The target is a DUF3168 domain-containing protein.

Target sequence: MAVGLQKLVRRALLSRLKADAALTALVPAASINPPGAPAWPFIVLRAPVTQRLKAACVNGGQGSWDVHAFAGPRLSGGAVVETAEDHAGSIGAAIETALADNWLALPAGSRARIRLSDIRLLTDGDPDHYHWFCQCNWRVLSA

Starting minibinder sequence: MKTYDDLSPRQKRRFRELLREHEGDNSAETFVQIEKSLGLTIYEAAVAASQYENKFFGDDDDDDQ

The predicted pose of the binder on its target:
């Protein structure tokens, strides 16, 4: 049950992100969890735990999805118009806004409650690219 | 950029071992371990992990409709 919910929540998260106009103006929908080698900037989801998800004390489940965004400097006409740090930060802010509604619609009228935590902006040892990270915690309660 | 499918079979086995060994860890930290062991950049590790996991969680295959 919790593994199936992890998949449904993943789909709902991606749908929310790809549908958000402000975010997709910064990171095209094709670069959100792309199937192949991405263009910069891009977003990927990562499942930190697949086997240790615990159900709440009611029928349902809980877990998390990690959200990673990567950006270099933003260019216009070949000139840097935004640093990598500001570019990745702007993308991260757009992700937070896109997920500000704490409810994700799931199939059959179900909903997942989400909360973002552990938000970080990292260099990963490469000052020309910045890495925005957060943990998207989710919880689904049975009707 | 190197992707999961560009890895040799030996590299793929080590990549999967690292994901298993670090299940439950902060995923940014897991990518650091992949960088150290396989020479991938952090963003290559992130892309490769996402591609690998899409095989289990993904619904983006149009052929399945």

Nothing here is measured: all structures and binding effects are computational predictions.

With E53F in place, the target is predicted to be engaged less well than by the parent sequence, the best design so far. On the binder's third helix, E53 forms a salt bridge with target R46 and a hydrogen bond to the backbone of target A47. Phenylalanine touches both residues but makes neither bond. Binder E23 and G24 also lose hydrogen bonds to the target backbone, suggesting that the bulky ring disturbs the surrounding fit.

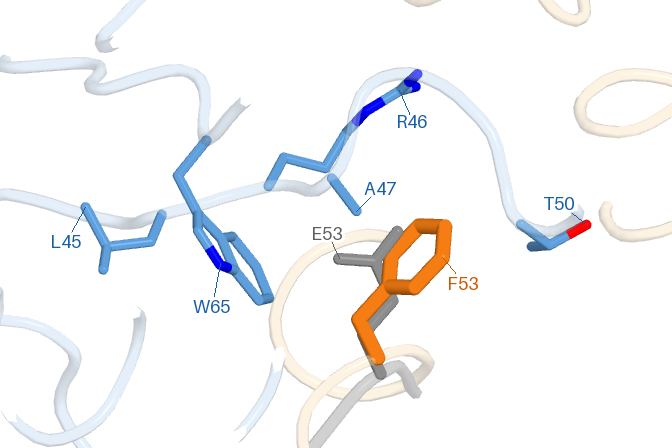
E53F beside target R46, A47 and W65, with the old side chain gray, the new one orange and target residues blue. Here and below, any dashes link polar atoms that lie close in one sampled model; the text counts only contacts that most of the models share.

Against the target, the S50M form is predicted to perform on a par with the parent sequence. Binder S50, also on the third helix, hydrogen-bonds to target N33 and rests against V44. Methionine gives up the bond but lies along target N33, P34 and V44, so its flexible chain may repay the loss through packing. The serine stays.

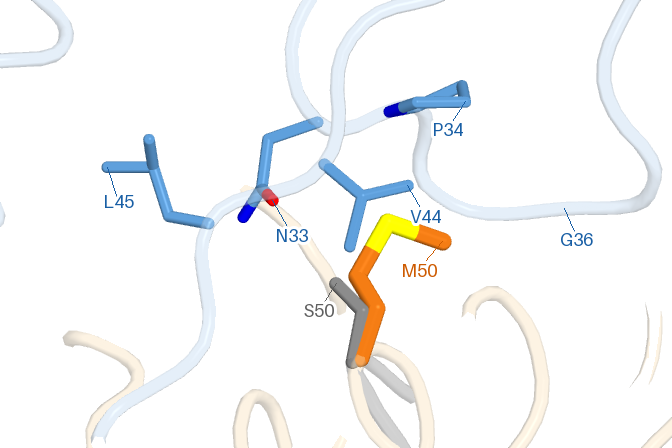
S50M with target N33, P34 and V44.

Variant S50Y shows a loss in computed affinity. Tyrosine reaches the same target residues as methionine and adds hydrogen bonds to the backbone of N33 and P34. However, binder N54 loses its bond to target N33, T3 leaves target A37, and E23 loses its bond to the backbone of target T50. The rigid ring seems to gain local contacts at the expense of others.

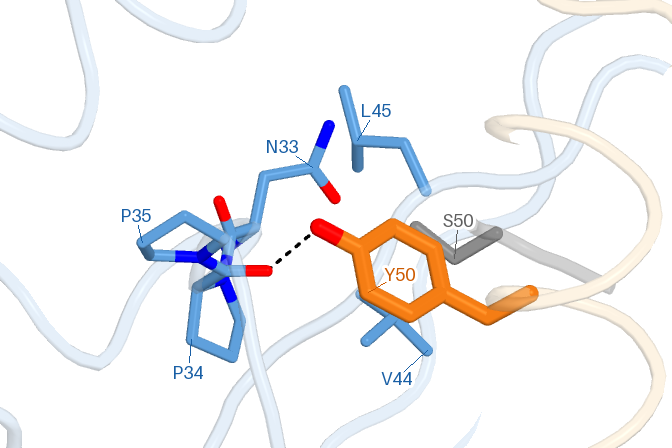
S50Y with target N33, P34, P35 and V44.

Consider S27E, which is predicted to worsen binding severely. Binder S27, on the second helix, sits against target R46 and D66 and hydrogen-bonds to D66 and H68. With glutamate, the complex cannot be modelled reliably, so there are no new contacts to read. A longer side chain probably does not fit here, and a negative charge beside target D66 may add to the difficulty.

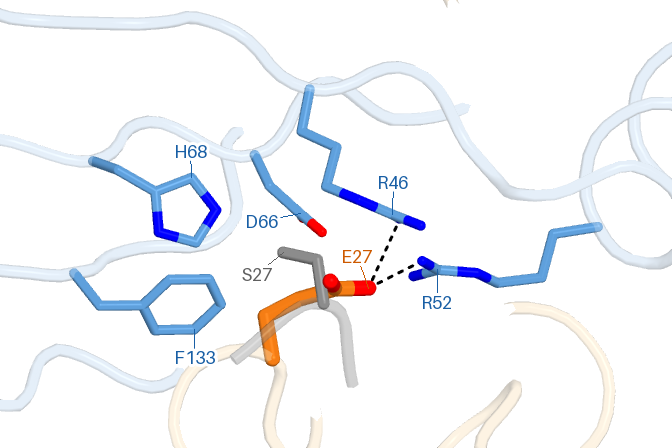
S27E with target R46, D66, H68 and F133.

Comparing F57D with the parent sequence gives a negative prediction for binding. On the third helix, binder F57 covers target Q6, K7, R10, A47 and W65, whereas aspartate only grazes K7. Several polar contacts also disappear, including the salt bridge from binder D59 to target R11. Despite its positive charges, this patch appears to need a broad nonpolar surface, which can lie against the long stems of lysine and arginine.

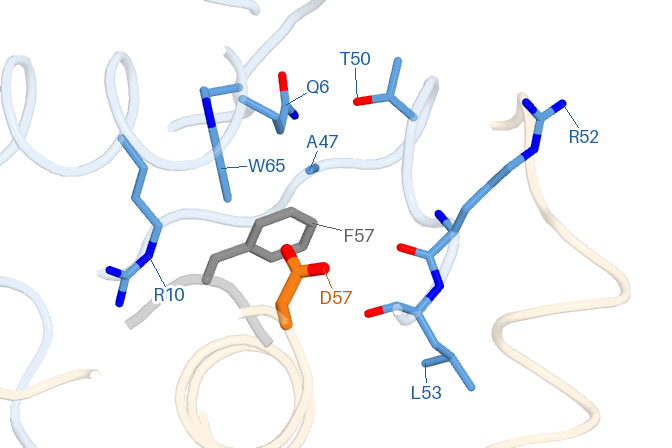
F57D with target Q6, R10, A47 and W65.

Owing to S50V, the modelled complex weakens. Valine keeps the contact with target V44 but cannot hydrogen-bond to N33, and it lacks methionine's reach to P34. Binder N54 loses its own bond to target N33, as it does with tyrosine, and bonds from binder G24 and D59 go too. Valine's branching close to the backbone may also suit this helical site poorly.

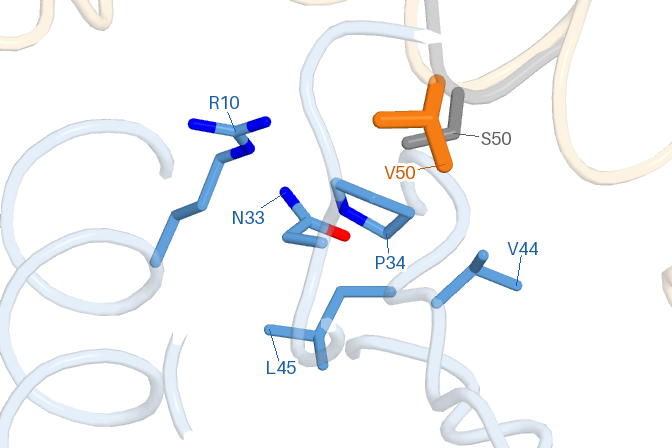
S50V with target N33, P34 and V44.

With I42A in place, the target is predicted to be engaged about as well as by the parent sequence. Binder I42, on the third helix, touches target D124, and alanine still does so, although binder E23 loses a hydrogen bond to the target backbone. Isoleucine's extra carbons apparently contribute little beside this charged residue. The mutation is not kept.

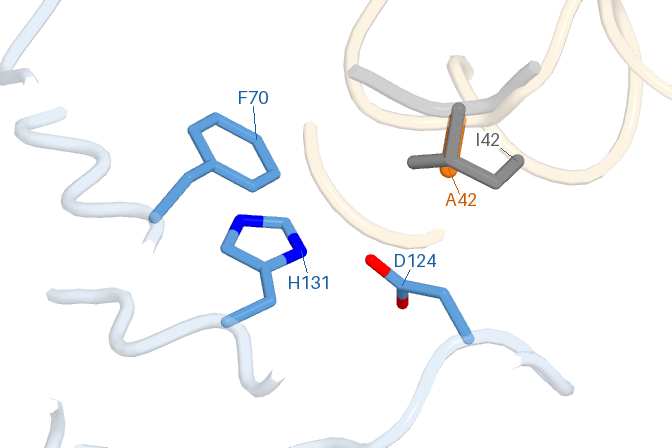
I42A with target F70, D124 and H131.

Against the target, the S27Q form is predicted to perform far worse than the parent sequence. Glutamine is about as long as glutamate but neutral, and it too yields no trustworthy bound structure. Charge alone therefore cannot explain both results. More likely, the space beside target D66 and H68 calls for a short side chain, whose hydroxyl can bond at close range.

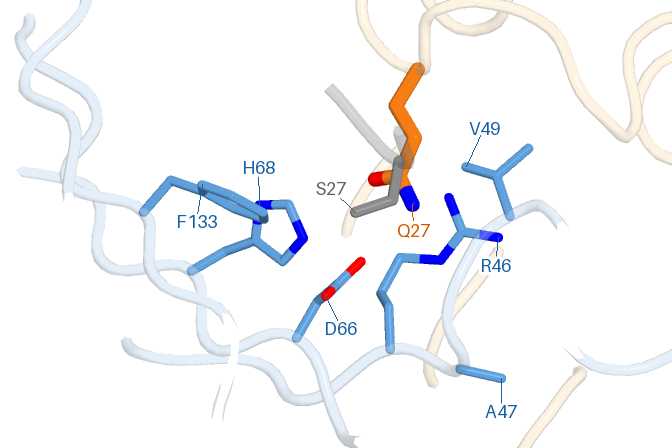
S27Q with target R46, D66, H68 and F133.

Variant E53Y brings a predicted loss in affinity. Tyrosine lies against target R46 and retains a hydrogen bond to the backbone of A47, but makes no salt bridge. As with phenylalanine, binder E23 and G24 lose backbone bonds to the target, and F57 loses contact with target A47. Restoring a hydrogen bond does not rescue the aromatic ring, which points to bulk as the shared problem.

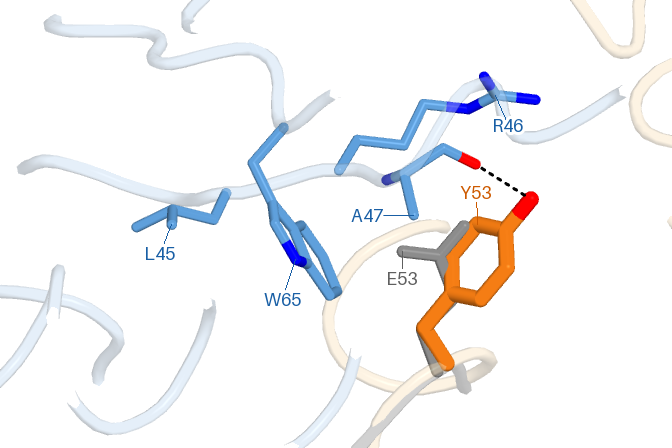
E53Y with target L45, R46, A47 and W65.

Consider A46T, which tends to worsen binding in the predictions. Binder A46, on the third helix, meets target F70. Threonine also reaches target R46 and H68, and the binder shifts position. Binder A49 and S50 gain contacts, but E23, G24 and N26 in the loop after the first helix lose hydrogen bonds. Even modest extra bulk here seems to move that loop out of register.

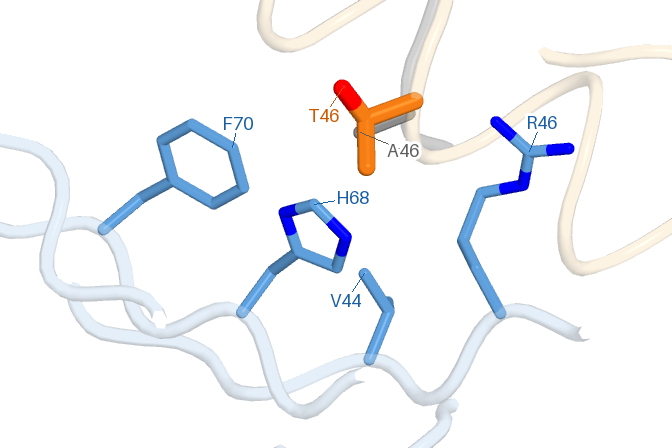
A46T with target R46, H68 and F70.

Comparing F31Y with the parent sequence gives a flat prediction for binding. On the second helix, either ring lies against target R46 and H68. The added hydroxyl finds no steady partner, and the salt bridge from binder D59 to target R11 disappears without an evident cost. The ring itself is probably what matters, and F31 is retained.

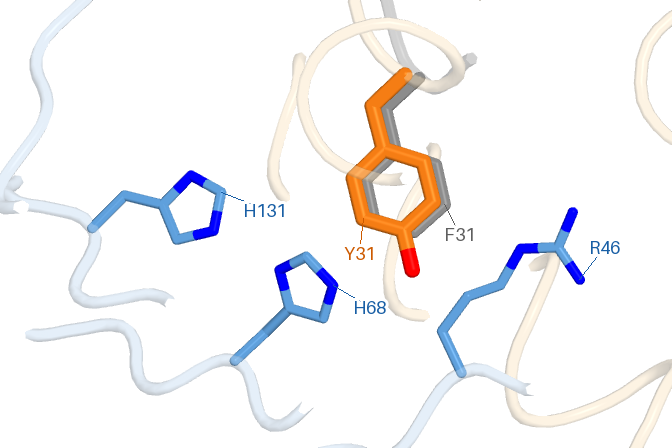
F31Y with target R46, H68 and H131.

Owing to A28I, the modelled complex strengthens. Binder A28, on the second helix, only brushes target H68, L122 and H131. Isoleucine settles against L122 and F133, hydrophobic side chains on the target's strands. Filling this underused space plausibly buries more nonpolar surface, outweighing the lost contact between binder F57 and target A47. A28I becomes the parent sequence.

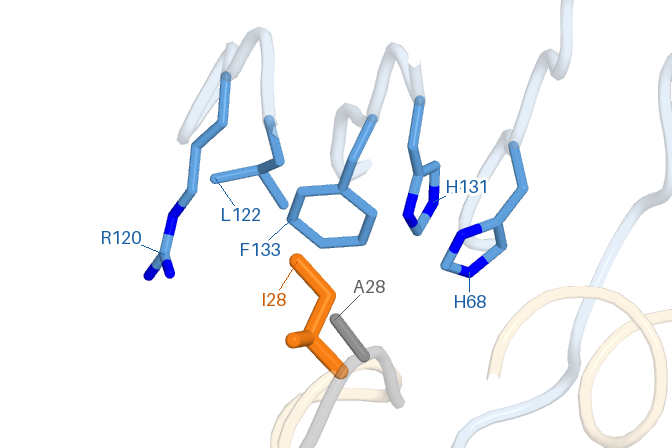
A28I with target H68, L122, H131 and F133.

With D25A in place, the target is predicted to be engaged less well than by the new parent sequence. Binder D25 has only a glancing contact with target P48, and alanine has no persistent contact at all. So small a change does not explain the result. Aspartate may help shape the loop that positions binder G24 and N26, but that is conjecture.

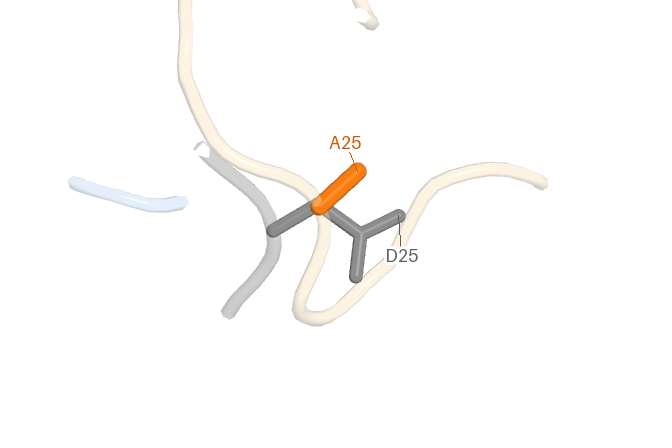
D25A, with no target residue near enough to be drawn.

Against the target, the F56I form is predicted to match the parent sequence. Binder F56, on the third helix, skims target K7. Isoleucine makes no lasting target contact, while neighboring F57 regains its contact with target A47. Position 56 appears peripheral in this parent, and the phenylalanine stays.

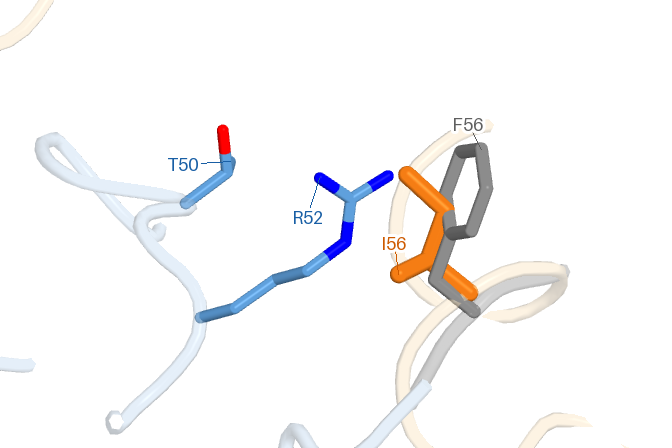
F56I with target T50 and R52.

Variant E35K shows a gain in predicted affinity. Binder E35, on the second helix, has no regular partner on the target, and lysine comes only into marginal contact with target D124. The contacts alone hardly account for the gain. Replacing a negative charge with a positive one near an aspartate could improve longer-range attraction, even without a salt bridge. The parent sequence is now A28I+E35K.

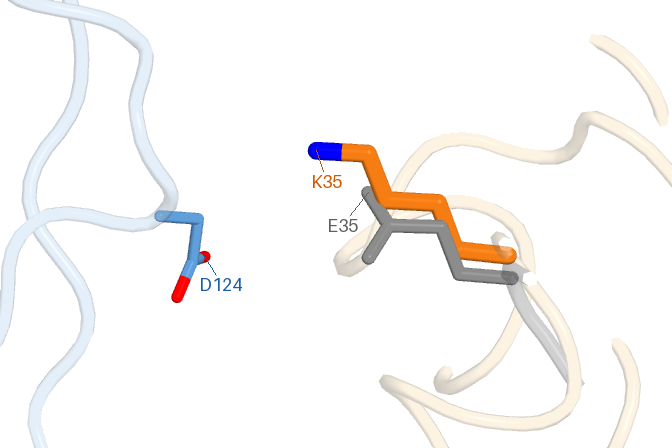
E35K with target D124.

Consider E53S, which is predicted to improve binding. Serine gives up the salt bridge to target R46, yet keeps contact with R46 and A47, preserves the hydrogen bond to the A47 backbone and adds contact with W65. Binder S27 now bonds to target R46 and touches F133, while E23 bonds to the backbone of target R52.

The salt bridge is thus dispensable, at least in this parent. Together with the aromatic candidates, this suggests that a small polar residue lets the surfaces settle together, whereas a large ring hinders them. E53S joins the parent sequence.

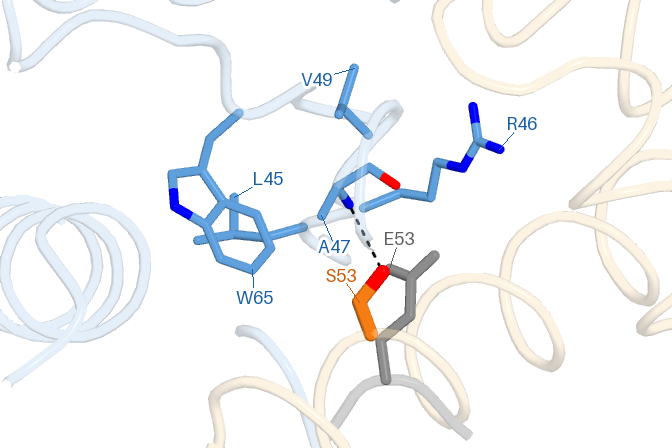
E53S with target R46, A47 and W65.

Comparing L19A with the parent sequence gives a strongly negative prediction for binding. Binder L19, on the first helix, has only slight contact with target R46, and alanine has equally slight contacts with target V49 and T50. Yet the binder shifts. Its E23 gains a salt bridge to target R52 but loses its packing against V49 and T50 and its bond to the T50 backbone. New contacts from binder F15 and N26 do not compensate. Leucine may support the binder's own fold, holding the interface in position.

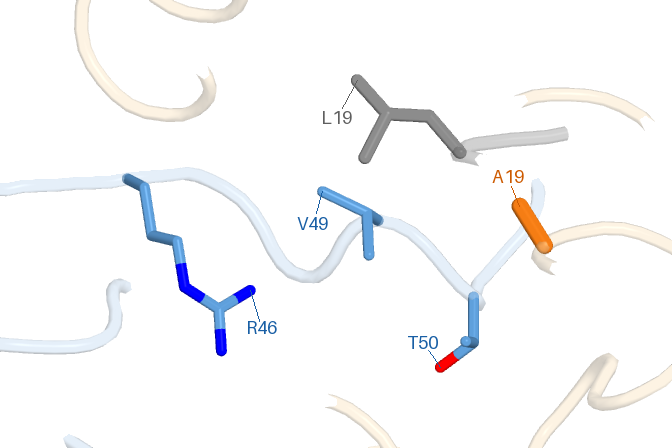
L19A with target R46, V49 and T50.

The best design overall is A28I+E35K+E53S. It is predicted to bind far better than the starting design, and its interface is modelled with confidence.

Final sequence: MKTYDDLSPRQKRRFRELLREHEGDNSIETFVQIKKSLGLTIYEAAVAASQYSNKFFGDDDDDDQ

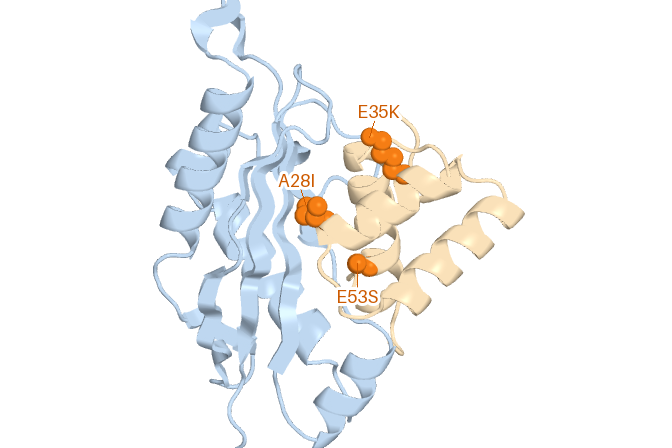
The final complex, with the target pale blue, the binder pale orange and side chains that differ from the start as orange spheres.

Against this target, the predictions favor nonpolar side chains where there is surface to cover: isoleucine at binder position 28 against target L122 and F133, an aromatic ring at 31 against target R46 and H68, and phenylalanine at 57 over target Q6, K7 and W65. Binder M1, Y43 and V47, never varied here, cover the patch formed by target P38, W40, F42 and F70.

Where the surfaces come close, the predictions favor small residues: serine at binder position 27 for target D66 and H68, alanine at 46 against target F70, and serine at 53 for the backbone of target A47. Position 50 takes serine or flexible methionine. Lysine is preferred to glutamate at 35, near target D124. Binder L19 and D25 are worth keeping despite their sparse contacts, as are the hydrogen bonds from binder E23, G24, N26 and N54, some of which vanish in many weaker candidates.

The predictions argue against long side chains at binder position 27, aromatic rings at 53, tyrosine or valine at 50, threonine at 46 and aspartate at 57. They favor a new contact chiefly when the rest of the interface can stay in place around it.